The target is a recombinase family protein from Bacillota.

Target sequence: MKKKLKAWIFCRVAPHSPTSLLTFQKEQLEEIAEACNMEVVGTTQVISDGKWLNGFEIKSLLIQIRRKKFDILLINSPYRISIYPDVYEEFETICRLYNVKVLTYMDYISK

Starting minibinder: MKVKELYIAYNLSAEELEKIAKKVGKKIKEVAPNADVSFDADIGGILISINDDDDDDDDEDYLLELLMDLLEEEIEKIAAA

Backbone model:
């Protein structure tokens, strides 16, 4: 019955970064979704400092996670969610609570 | 300055995304004139922006929940068509 996992792509760059860096992240993550036969149901692209979980983009993402809108969150690296490792670990714990797996580009290339 | 922005692109055509952004943008302006929802042709996605002069997290959380509800409602209408 269920054949494809649903994936959401999340891209973030720091302020004053070229927008081409957002496109580059998106393209890399789309390659993963295709290679793993995932259905990309949407993407988020944002320019922000990437610090705390009360950021506008993170709140939006958490709403979708709590509503179980996708199974896999595709990000280039944990740094895209937060520049602070302990904050990222908190985010990933929330994802696991709602059965969302975070898959990074580095995880993909290391298999 | 307290402008907060994000772009969301669903797996839909540009025409469908533009229609969604227009409908949601009209609905959100009725309740939150400081928020804007529009279509960005360069990104191929929906731009959500909030100009928040007060840093009140409770109001922002409510607005985000409402925005997501409105977006999902319009997406489901397209899927049912």
């Amino acid at each position: 019955m269920k054949k494809k996992l649903k994936a959401w792509i999340f891209c973030r760059v720091a302020p004053h970064s070229p927008t081409s860096l957002l496109t580059f992240q998106k393209e890399q993550l789309e390659e993963i979704a295709e290679a793993c036969n995932m259905e990309v149901v949407g993407t988020t692209q944002v320019i922000s400092d990437g610090k705390w979980l009360n950021g506008f983009e993170i709140k939006s993402l958490l709403i979708q996670i709590r509503r179980k809108k996708f199974d896999i969150l595709l990000i280039n690296s944990p740094y895209r969610i937060s520049i602070y490792p302990d904050v990222y670990e908190e985010f990933e714990t929330i994802c696991r609570l709602y059965n969302v797996k975070v898959l990074t580009y580095m995880d993909y290339i290391s298999k | 300055m307290k402008v907060k922005e994000l772009y969301i692109a669903y797996n839909l055509s540009a025409e469908e995304l533009e229609k969604i952004a227009k409908k949601v943008g009209k609905k959100i302006k009725e309740v939150a004139p400081n928020a804007d929802v529009s279509f960005d042709a360069d990104i191929g996605g929906i731009l959500i922006s909030i100009n928040d002069d007060d840093d009140d997290d409770d109001d922002e959380d409510y607005l985000l929940e409402l925005l997501m509800d409105l977006l999902e409602e319009e997406i489901e209408k397209i899927a049912a068509a």

Every structure here is modelled, and every effect on binding is a computed judgement of that model's interface rather than a measurement.

What does glutamine in place of Glu5, on the binder's first strand, do? The candidate scores above the starting design and becomes the incumbent. Both side chains only graze the target's Val46 and Phe56. The edit removes a negative charge, but the contacts offer no explanation for the gain.

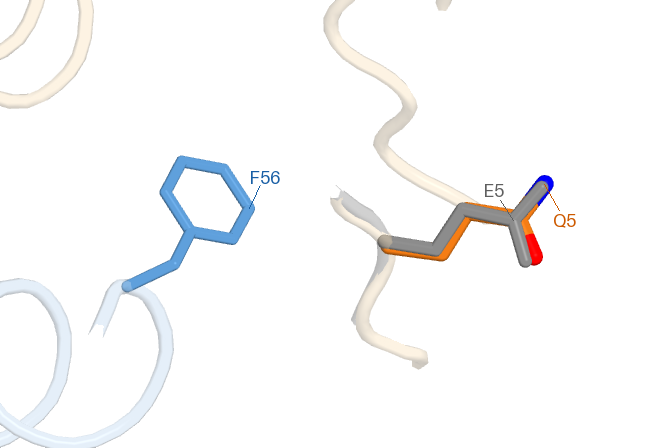
Glutamine in place of Glu5 near the target's Phe56, with the old side chain gray, the new one orange and target residues blue. Only one of the repeated predictions is pictured each time, with dashes for its possible hydrogen bonds; the text goes by what most predictions agree on, which may be fewer bonds.

How does valine in place of Ile48, on the binder's third strand, fare? It scores below the incumbent. Either residue rests against the target's Phe56, but valine is one carbon smaller and probably covers the aromatic ring less fully.

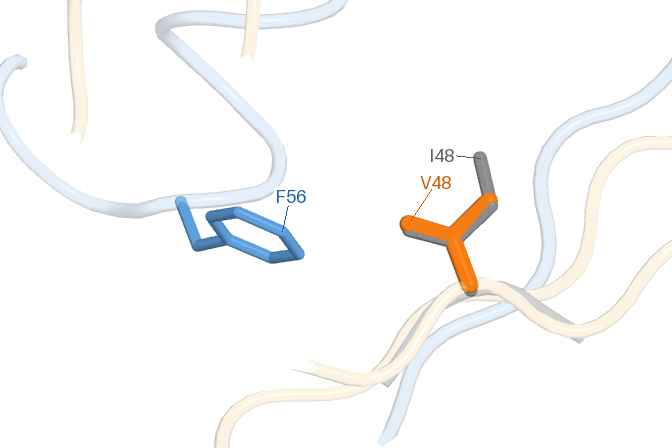
Valine in place of Ile48, with the target's Phe56.

What about methionine in place of Lys4, on the first strand? This is a poorer predicted binder. Methionine lies against the target's Phe56 as lysine does, and the binder's Leu64 even gains contact with the target's Ser60 and Ile63. The contacts do not account for the drop, though the position may prefer a polar tip.

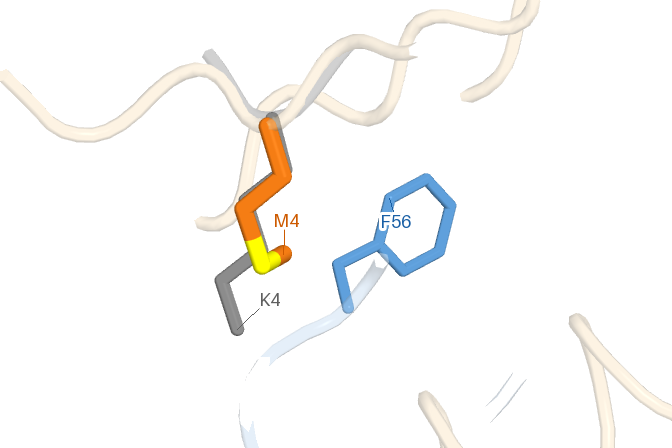
Methionine in place of Lys4, with the target's Phe56.

What happens with phenylalanine in place of Ala9, further along that strand? The candidate scores below the incumbent. The backbone hydrogen bond to the target's Thr43 survives, and the ring adds packing against Thr43 and Gln45. However, the binder's Asn11 loses both its backbone hydrogen bond and its packing with the target's Val41. The bulky ring may be prying apart the end of the strand pairing.

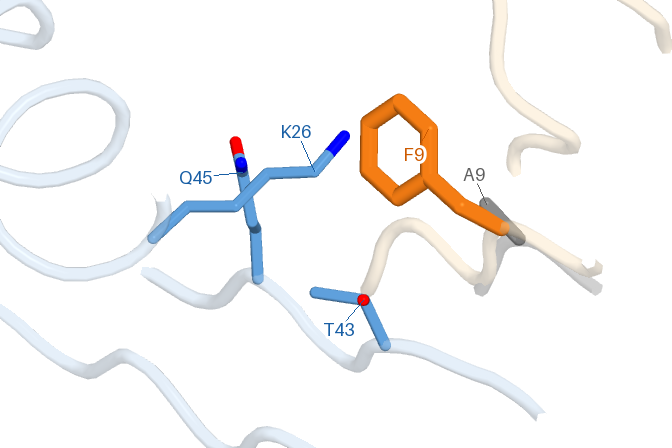
Phenylalanine in place of Ala9, with the target's Lys26, Thr43 and Gln45.

Suppose aspartate goes in place of Leu6 on the first strand, and methionine in place of Asp69 on the second helix? The result scores far below the incumbent, and the binder can no longer be placed reliably on the target. In the incumbent, Leu6 nestles against the target's Val46, Phe56 and Glu57, while Asp69 forms a salt bridge with the target's Arg67. Burying an acid in a largely greasy site and removing a charge pair could both hurt, and their shares cannot be separated.

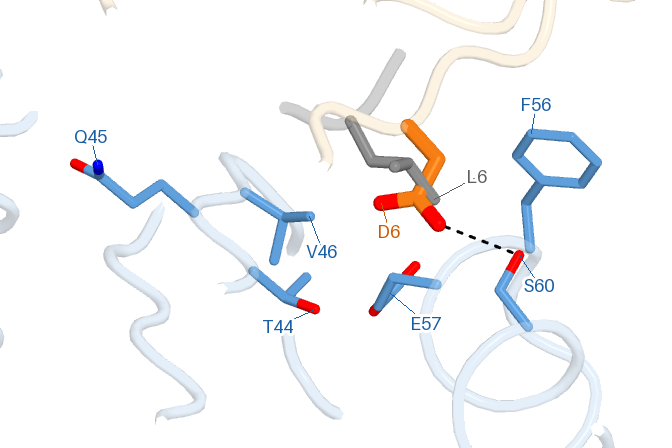
Aspartate in place of Leu6, with target residues including Val46, Phe56 and Glu57.

Does aspartate in place of Glu65, on the second helix, make a difference? It scores level with the incumbent, which stays. Glutamate touches the target's Ile63 and forms salt bridges with Arg66 and Arg67. The shorter acid holds on to Arg67 alone, which suggests that the other contacts are dispensable here.

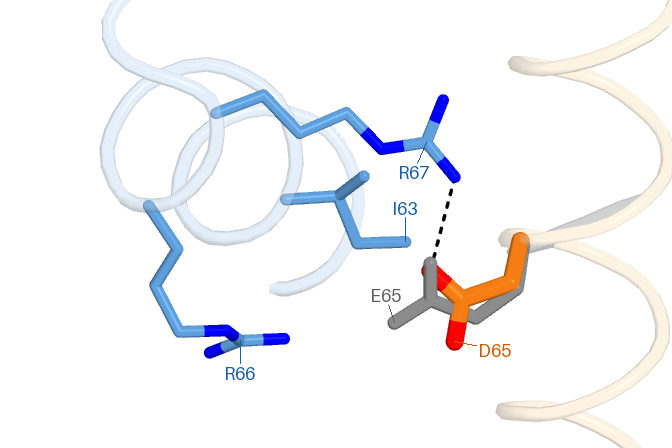
Aspartate in place of Glu65, with the target's Ile63, Arg66 and Arg67.

What comes of glycine in place of Asn11, in the loop after the first strand, with valine in place of Leu64 on the second helix? Together they make a poorer predicted binder. Glycine gives up the backbone hydrogen bond to the target's Val41 and only brushes that residue. Valine keeps leucine's contacts with the target's Phe56 and Lys59 and adds Ser60 and Ile63, but the binder's Glu60 leaves Phe56 and its Glu65 loses Arg66. A more flexible strand end or a resettled helix could be responsible.

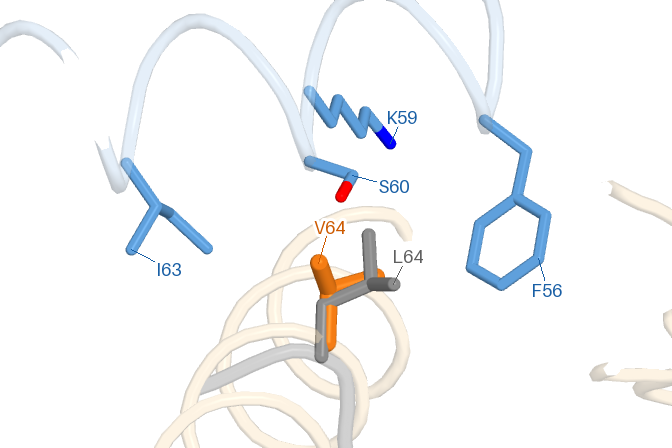
Valine in place of Leu64, with the target's Phe56, Lys59, Ser60 and Ile63.

And serine in place of Ala9, with histidine in place of Asp57 on the binder's second helix? This candidate scores above the incumbent and takes over, carrying both edits forward. Serine keeps the backbone hydrogen bond to the target's Thr43. The binder's Asn11 stops packing against the target's Val41 but remains hydrogen bonded to it. Neither residue at binder position 57 touches the target steadily. No new contact explains the gain, and neither edit can claim it alone.

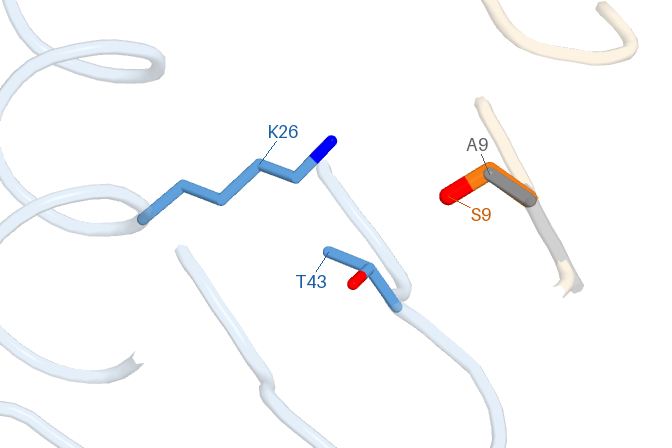
Serine in place of Ala9, with the target's Lys26 and Thr43.

What if glutamate returns in place of Gln5, alongside arginine in place of Ala79 on the second helix? The candidate scores about the same, so the incumbent stands. Position 5 still just skims the target's Val46 and Phe56, and position 79 has no lasting contact before or after. Glutamine's earlier advantage may depend on its context, or the arginine may offset its loss.

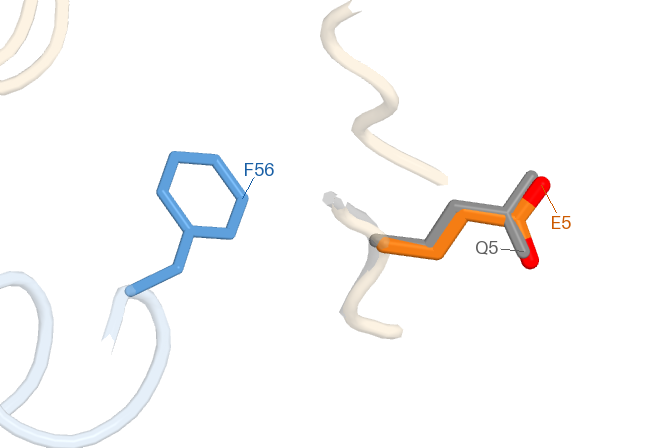
Glutamate in place of Gln5, with the target's Phe56.

How does the second helix take histidine in place of Met68? This is a better predicted binder, and it becomes the incumbent. Methionine leans on the target's Ile63, whereas histidine packs against both Ile63 and Gln64 and hydrogen bonds to Ser60. The binder's Leu6 also picks up contact with the target's Glu57. A ring with polar nitrogens plausibly suits this mixed patch, since it can cover the isoleucine while partnering the serine hydroxyl.

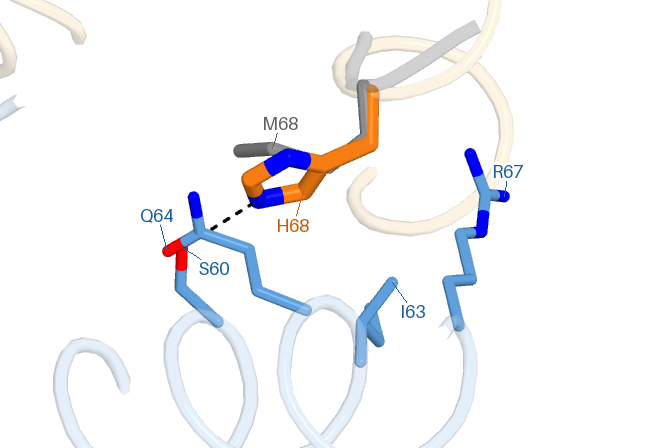
Histidine in place of Met68, with the target's Ser60, Ile63, Gln64 and Arg67.

What about leucine in place of Glu72, a turn further along? It scores below the incumbent. Glutamate forms salt bridges with the target's Arg67 and Lys69, while leucine has no charge to offer and hardly reaches Lys69. The binder's Asn11 also loses its backbone hydrogen bond to the target's Val41. This basic patch appears to want an acidic partner.

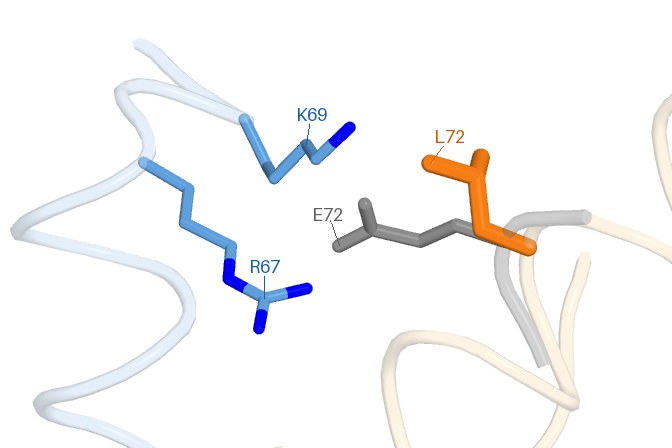
Leucine in place of Glu72, with the target's Arg67 and Lys69.

Where does histidine in place of Lys4 leave the design? It scores on a par with the incumbent and is not kept. Histidine preserves the contact with the target's Phe56. Given methionine's poorer showing, the position seems to favor a side chain that combines packing with some polarity.

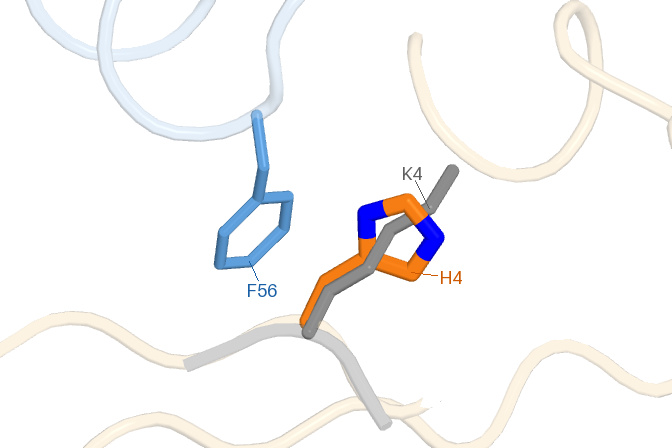
Histidine in place of Lys4, with the target's Phe56.

Does valine in place of Ile20, in the binder's first helix, matter? Predicted binding is essentially unchanged, and isoleucine stays. Neither residue has a steady hold on the target, which probably explains why the same trimming that hurt at Ile48 is tolerated here.

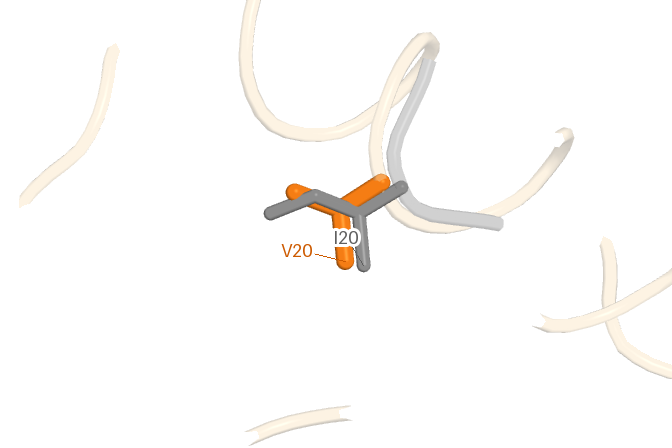
Valine in place of Ile20, with no target residue close enough to show.

What follows from alanine in place of Glu76, on the second helix? The candidate scores much like the incumbent, which remains. Unlike the binder's Glu72, this glutamate has no regular partner on the target, and alanine finds none, so there is apparently little to lose.

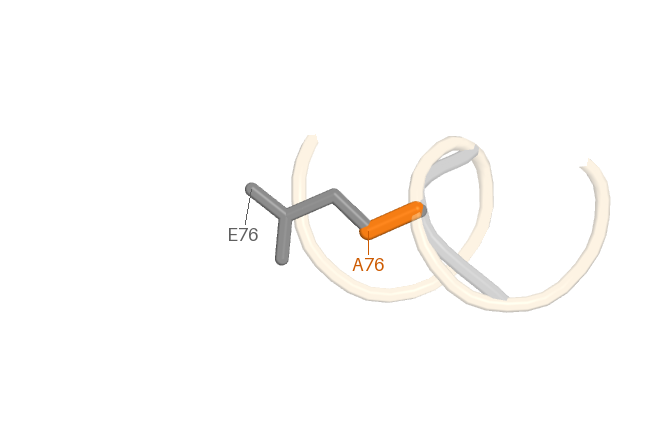
Alanine in place of Glu76, with no target residue close enough to show.

How does phenylalanine in place of Tyr10, on the first strand, compare? It is neither a better nor a poorer predicted binder, and tyrosine is retained. Both rings pack against the target's Trp8, so the hydroxyl seems to contribute little.

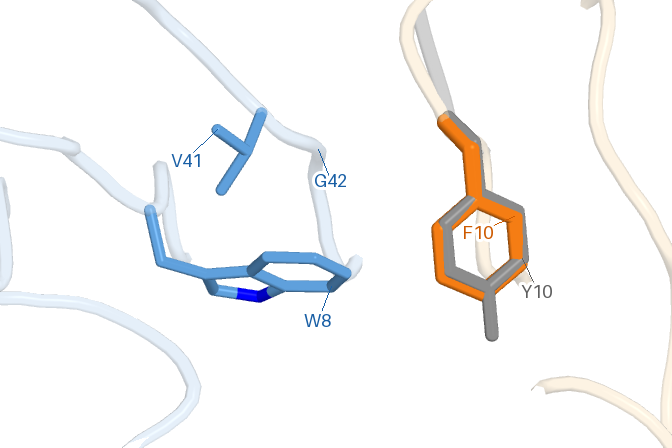
Phenylalanine in place of Tyr10, with the target's Trp8, Val41 and Gly42.

What is the effect of methionine in place of Glu60 together with arginine in place of Ala79, both on the second helix? The pair scores below the incumbent. Methionine keeps glutamate's contact with the target's Phe56 but loses the salt bridge to Lys59. The binder's Ile48 and Ile50 come away from Phe56, and its Asn11 loses the bond to the target's Val41, although its Ser9 gains a hydrogen bond to the target's Thr43. Arg79 again makes no steady contact, so methionine is the likelier cause, though it is never tried alone.

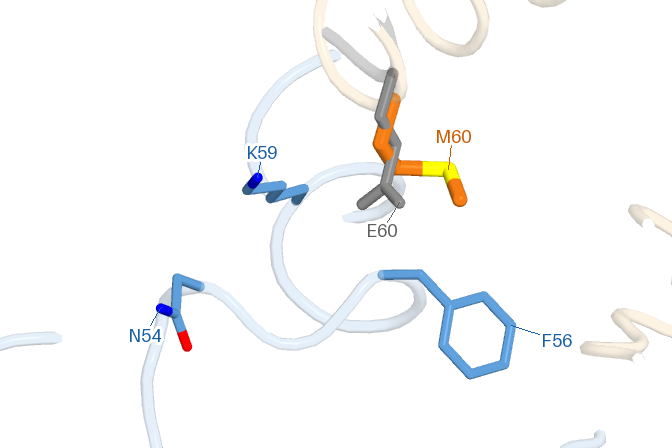
Methionine in place of Glu60, with the target's Asn54, Phe56 and Lys59.

The best design overall carries glutamine in place of Glu5, serine in place of Ala9, histidine in place of Asp57 and histidine in place of Met68. It scores far above the starting design, and its interface is predicted with confidence.

Final sequence: MKVKQLYISYNLSAEELEKIAKKVGKKIKEVAPNADVSFDADIGGILISINDDDDDHDDEDYLLELLHDLLEEEIEKIAAA

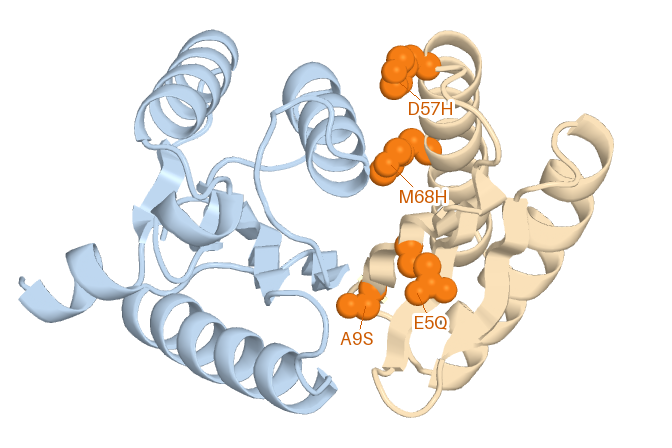
The whole final complex, with the target pale blue, the binder pale orange and the side chains that differ from the start as orange spheres.

The predictions favor a binder whose Tyr7, Ser9 and Asn11 pair through their backbones with the target's Gln45, Thr43 and Val41. A small side chain suits position 9, and either tyrosine or phenylalanine at position 10 serves against the target's Trp8. The target's Phe56 is surrounded by the binder's hydrophobic Leu6, Ile48, Ile50 and Leu64, with lysine or histidine alongside at position 4.

On the binder's second helix, the predictions favor histidine at position 68, facing the target's Ser60, Ile63 and Gln64. They also favor acids opposite the target's basic residues: binder positions 60 and 61 for Lys59, and 65, 69 and 72 for the patch of Arg66, Arg67 and Lys69. Among these acids, only Glu72 shows a cost when replaced on its own, and position 65 accepts either acid.

The edits to avoid are those that shrink or charge the hydrophobic residues around the target's Phe56, add bulk at binder position 9, or exchange a salt-bridging acid for a greasy side chain. Every candidate that loses the backbone bond to the target's Val41 is also a poorer predicted binder, even when it gains contacts elsewhere.